Designing a minibinder for an ASCH domain protein

The target is an ASCH domain protein from Pelosinus. Its site consists mainly of beta strands, with an exposed backbone edge beside a patch of nonpolar side chains bordered by charges.

Target sequence: MKAITILQPWAGLIPAGAKTIETRSWSTKYRGPIAIHAAKDQDKKNERIRHIVFRAERLGVIVPELHFGAVIAIADLTNCLKVIGKISLKIGDEKRVAVVLENDIKIMGNELEFGDYTIGRYAWLLKNIKAIDPIPARGQQRIWNWGGDGMRARLKEIRARV

Starting 93-residue minibinder: SLPKKNEIKIQDNGLTKKGMLILLEVTRDALNERIKNLSGKELEEYLNSLAVYIEIRKGSGEIIEKEMTGKEFLERVAKFEKEVEEEERKAAQ

At the start, the binder's second strand pairs with the target's backbone at K86, S88 and K90, while its first helix covers the neighboring patch. Each step mutates the template, meaning the best design so far, and is compared with it. All structures, gains, losses and ties here are computed, not measured.

1. Problem: If the I22Q/L50F variant were made, would it lose grip on the target? Solution: Yes, its predicted grip loosens sharply. In the template, the binder's helix residue I22 rests against target V100, D104 and K106, and its loop residue L50 touches target I91. The variant has no reliable modelled placement. Added polarity at 22 or added bulk at 50 could be responsible.

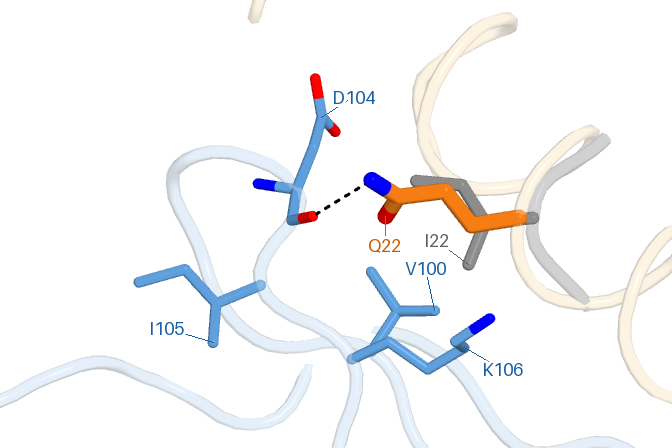
I22Q beside target V100, D104 and K106, with the old side chain gray, the new one orange and target residues blue. Dashes in these pictures mark polar contacts in a single prediction; some don't hold up in repeat predictions, and the text doesn't count them.

2. Problem: Can I order L23F with E55K without worrying about losing binding? Solution: No, binding is expected to drop. The binder's helix residue L23 nestles against target G85, K86, I87, A98, V99 and V100. Phenylalanine keeps only I87 and A98, and adds L89. On the binder's second strand, K55 preserves the backbone hydrogen bond to target S88. A poorly fitting ring is plausible, though the charge reversal may contribute.

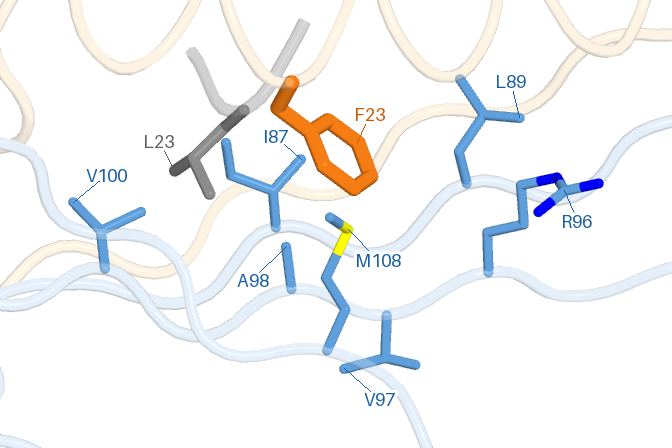
L23F with target I87, L89, A98 and V100.

3. Problem: How does L15V look for binding? Solution: Poor; modelled binding deteriorates. The binder's loop residue L15 lies against target G85, whereas the shorter valine makes no lasting contact. Binder L23 also loses target G85, A98 and V99, suggesting that leucine's reach helps seat the nearby helix.

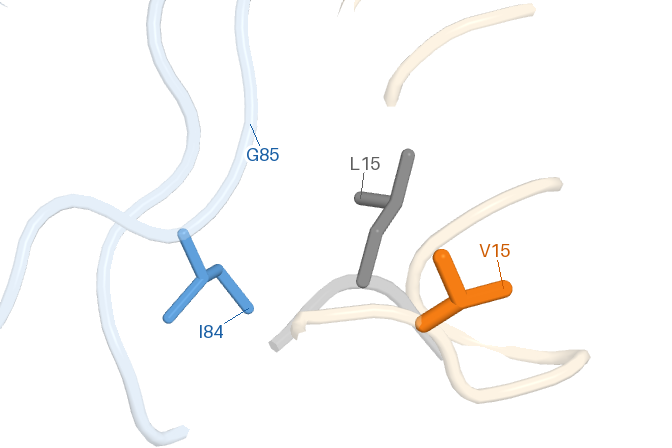
L15V beside target I84 and G85.

4. Problem: Would an L23Y variant lose its grip? Solution: Yes, the computed grip loosens. Of leucine's target partners, tyrosine retains only I87, and binder I22 loses target D104. As with phenylalanine, a broad, rigid ring seems ill suited to a space that branched leucine fills well.

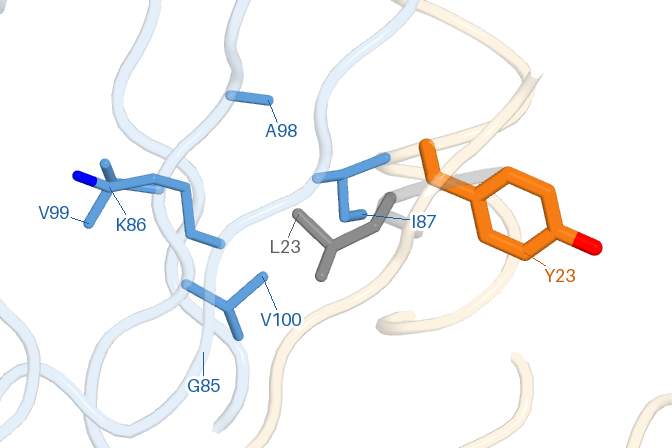
L23Y with target G85, I87, A98 and V100.

5. Problem: Can I order G59F without risking binding? Solution: Yes, predicted binding improves. Glycine in this binder loop offers only a backbone hydrogen bond to target I84. Phenylalanine keeps that bond and adds packing against target K82, I84, I119 and G120, probably covering nonpolar surface that glycine leaves open. G59F enters the template.

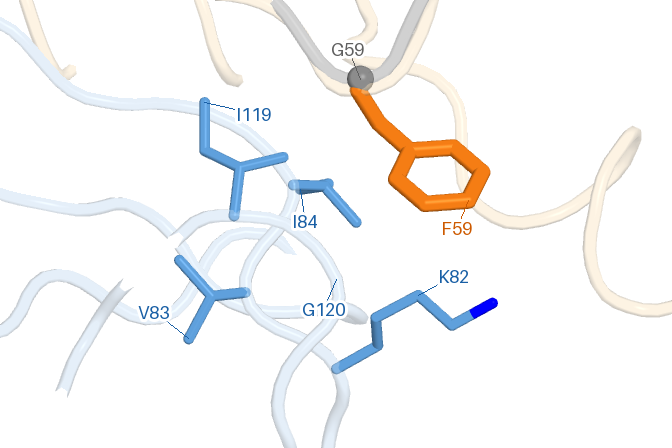
G59F among target K82, I84, I119 and G120.

6. Problem: How does R57F look for binding? Solution: Very poor; predicted binding falls steeply. R57, on the binder's second strand, forms a backbone hydrogen bond with target K86. Phenylalanine could in principle do the same, yet the variant finds no dependable pose. The contacts do not explain why.

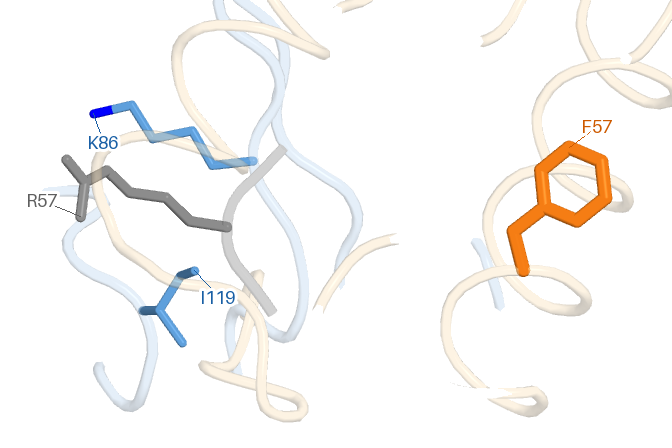
R57F overlaid on the template's pose, near target K86 and I119.

7. Problem: If the A30E variant were made, would its hold weaken? Solution: Yes, its modelled hold weakens. The binder's helix residue A30 touches target R96. Glutamate adds a salt bridge to R96 and packing against target I91, but binder R34 loses its salt bridge to target E94. One charge pair apparently comes at another's expense, and the larger side chain may be costly to accommodate.

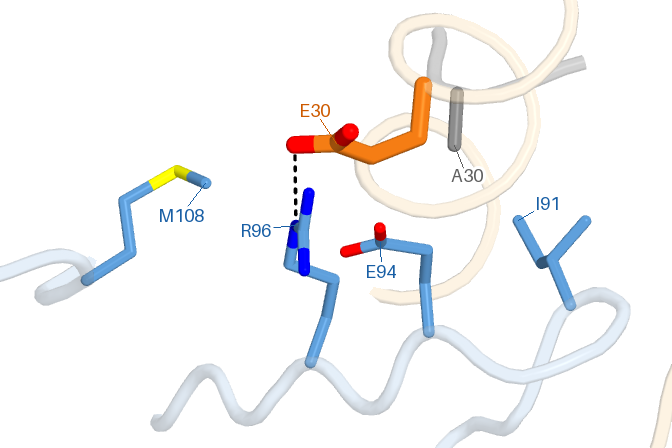
A30E with target I91, E94 and R96.

8. Problem: Can I order T27A with R57F and expect to keep binding? Solution: Yes, computed binding improves. In the binder's helix, alanine keeps threonine's contact with target L89 while removing a hydroxyl from a nonpolar setting. Binder F57 retains the backbone bond to target K86 and now packs against it too. Since R57F alone fares badly on the same template, T27A appears to make it acceptable, although T27A is untested alone. Both mutations are carried forward.

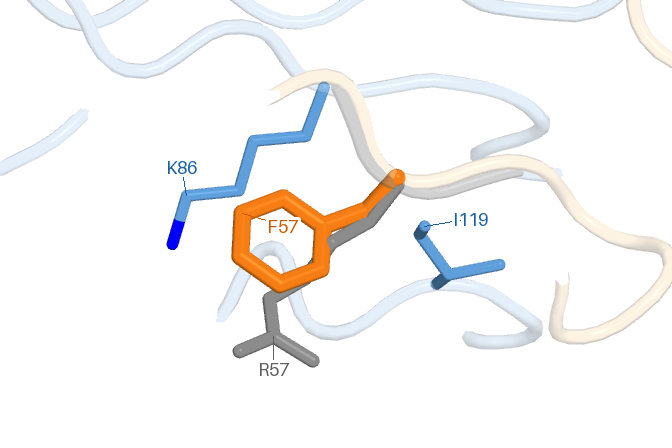
R57F beside target K86 and I119.

9. Problem: How do V26Q and I56W together look for binding? Solution: Very poor, with a large predicted loss. The binder's helix residue V26 sits against target A98 and M108, and its strand residue I56 against target I87. The variant cannot be placed with confidence. Either a polar amide or a bulky tryptophan could disrupt this nonpolar packing.

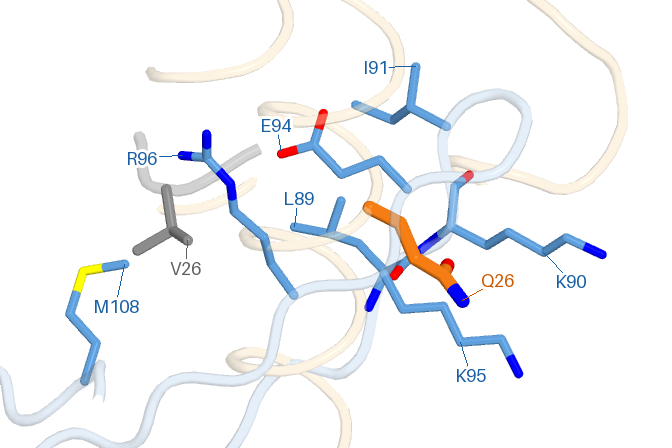
V26Q overlaid on the template's pose, with target L89, R96 and M108.

10. Problem: Would an E33R/I56A variant lose grip on the target? Solution: Yes, its computed grip loosens greatly. The binder's helix residue E33 forms a salt bridge with target R96 while lying near the like-charged target E94. Arginine would reverse both relationships, and alanine at binder position 56 would offer target I87 less to pack against. No trustworthy pose emerges, so the two effects cannot be separated.

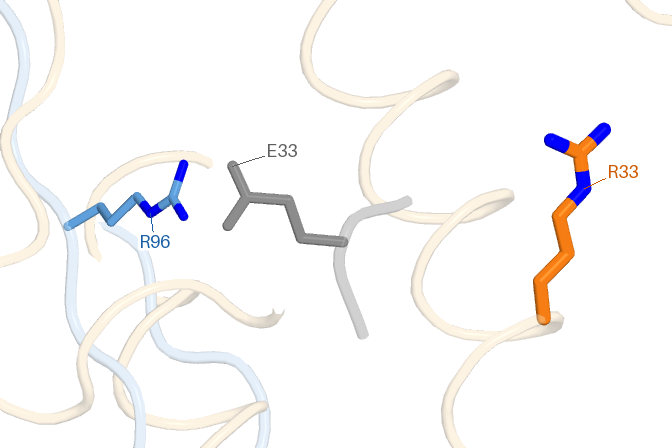
E33R overlaid on the template's pose, near target R96.

11. Problem: Can I order L23R with F59M without worrying about binding? Solution: No, binding is expected to drop sharply. The model settles on no convincing complex. Arginine would put a charge into the binder's largely nonpolar contact around target I87, A98 and V100, while methionine replaces the ring against target I84 and I119. Earlier results make position 23 a suspect without proving it the cause.

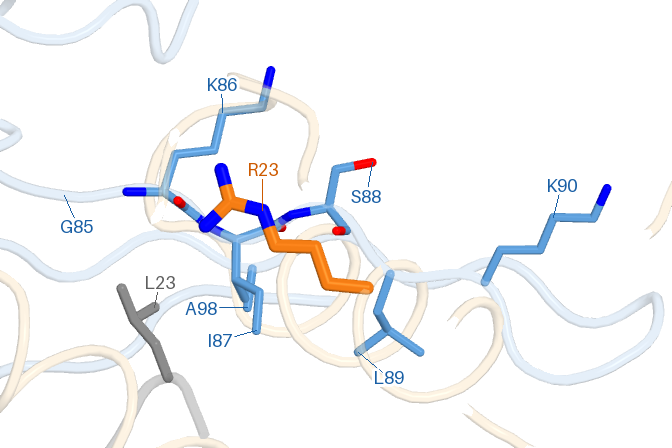
L23R overlaid on the template's pose, with target G85, I87, L89 and A98.

12. Problem: How does I56E look for binding? Solution: Very poor; modelled binding deteriorates badly. The binder's isoleucine packs against target I87, but glutamate only grazes K86 and I87. Binder K18 also loses target D104, and binder E33 loses its bridge to target R96. Together with the paired tryptophan and alanine mutations, this suggests that the position needs a medium-sized nonpolar side chain.

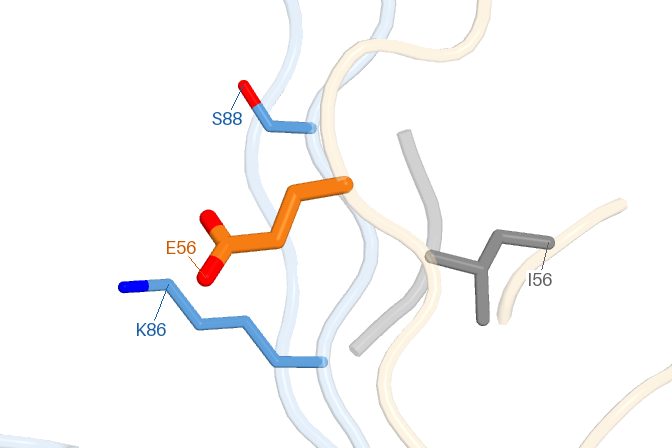
I56E near target K86 and S88, with the old binder overlaid on the new pose.

13. Problem: If the R34K variant were made, would it lose grip? Solution: No, its predicted grip stays about the same. In the binder's helix, lysine preserves arginine's packing on target I91 and its salt bridges to target D93 and E94. It gives up a hydrogen bond to the I91 backbone but adds packing on E94. A long, positive side chain seems sufficient here. The template keeps R34.

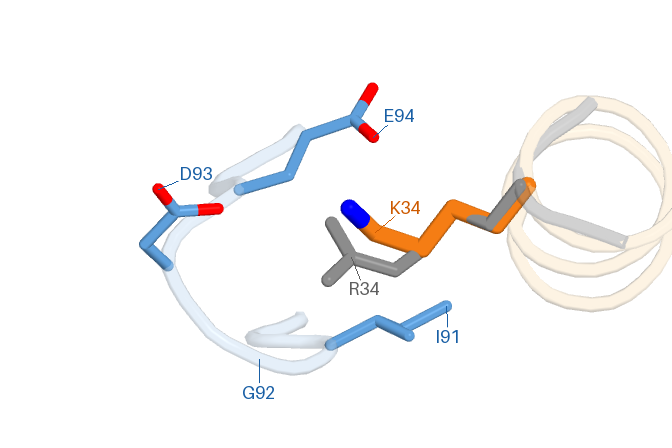
R34K with target I91, G92, D93 and E94.

14. Problem: Can I order Y53K with F59N without risking binding? Solution: Yes, predicted binding improves greatly. Y53, on the binder's second strand, pairs with target K90, and the binder's loop residue F59 packs around target I84. Neither replacement keeps a steady contact. Instead the pose shifts, and the binder's first strand takes over the edge: its E7 pairs with target K90, while its N6 packs on target I91 and hydrogen bonds to the G92 backbone. Removing the aromatic contacts may favor this arrangement, but neither mutation can be credited alone. Both join the template.

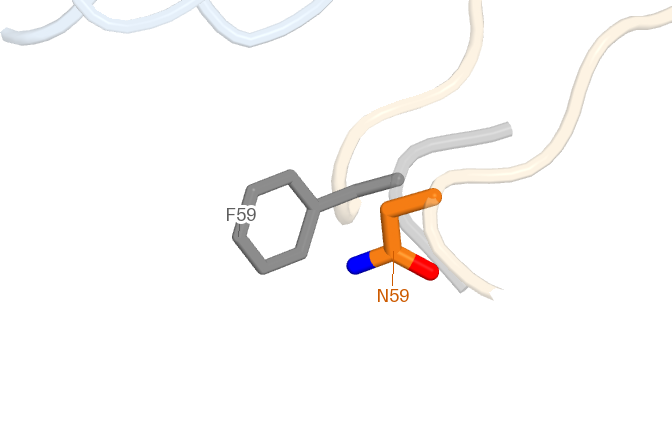
F59N with the old binder overlaid on the new pose and no target residue near enough to draw.

15. Problem: How do E7D and E33K together look for binding? Solution: Very poor; computed binding falls a long way. The binder's strand residue 7 loses its backbone bond to target K90, and its helix residue 33 loses contact with target E94, despite now having the opposite charge. The pose moves, and binder N6 and I8 lose their target contacts too. Aspartate favors strands less than glutamate does and may loosen the pairing, though E33K could share the blame.

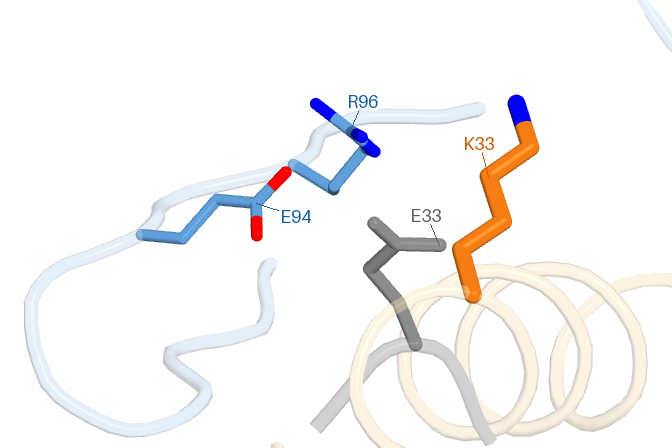
E33K near target E94 and R96.

16. Problem: Would a K9N/L23N variant lose grip on the target? Solution: Yes, its modelled grip loosens. On the binder's first strand, N9 keeps the backbone bond to target S88. In its helix, N23 retains target I87 but loses G85, K86, A98 and V100. Salt bridges gained by binder E33 and R34 do not offset the loss. Lost leucine packing is a likely explanation, although K9N is not tested separately.

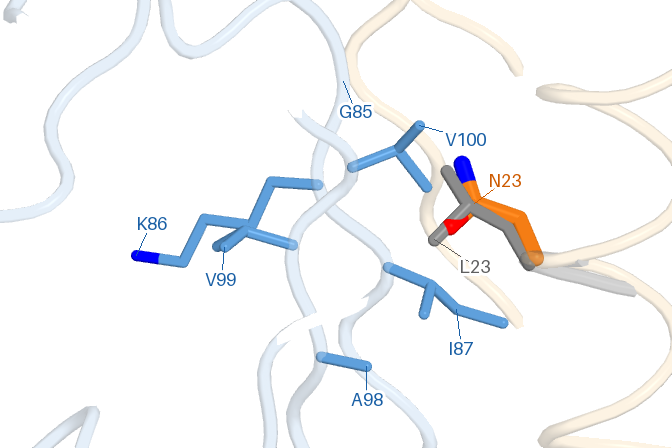
L23N with target G85, I87, A98 and V100.

The best design comes from step 14 and differs from the start by T27A, Y53K, R57F and G59N. It has a confidently modelled interface and far better predicted binding than the start.

Final sequence: SLPKKNEIKIQDNGLTKKGMLILLEVARDALNERIKNLSGKELEEYLNSLAVKIEIFKNSGEIIEKEMTGKEFLERVAKFEKEVEEEERKAAQ

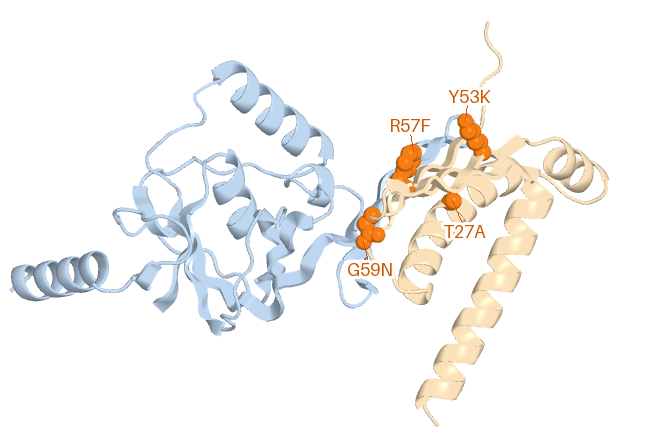
The final complex, with the target pale blue, the binder pale orange and side chains that differ from the start as orange spheres.

The predictions favor a binder that pairs a strand with the target's edge and covers the adjoining patch with a helix. Binder E7, K9, Q11 and N13 make backbone bonds to target K90, S88, K86 and I84, respectively, while the nonpolar binder I8 and I10 pack on target I87. Leucine is favored at binder positions 15 and 23, near target G85 and V100, with the branched I22 and V26 alongside and a small alanine at 30, facing target R96. Binder T16 hydrogen bonds to target D104, and binder L31 and R34 cover target I91. Lysine serves about as well at 34 in the earlier pose.

The predictions discourage shortening binder L15, putting aromatic, polar or charged side chains at 23, adding glutamate at 30 and, in the earlier pose, placing a charge at 56. Extra salt bridges do not guarantee a computed gain, and a mutation's effect can depend on its companions and on which strand meets the target.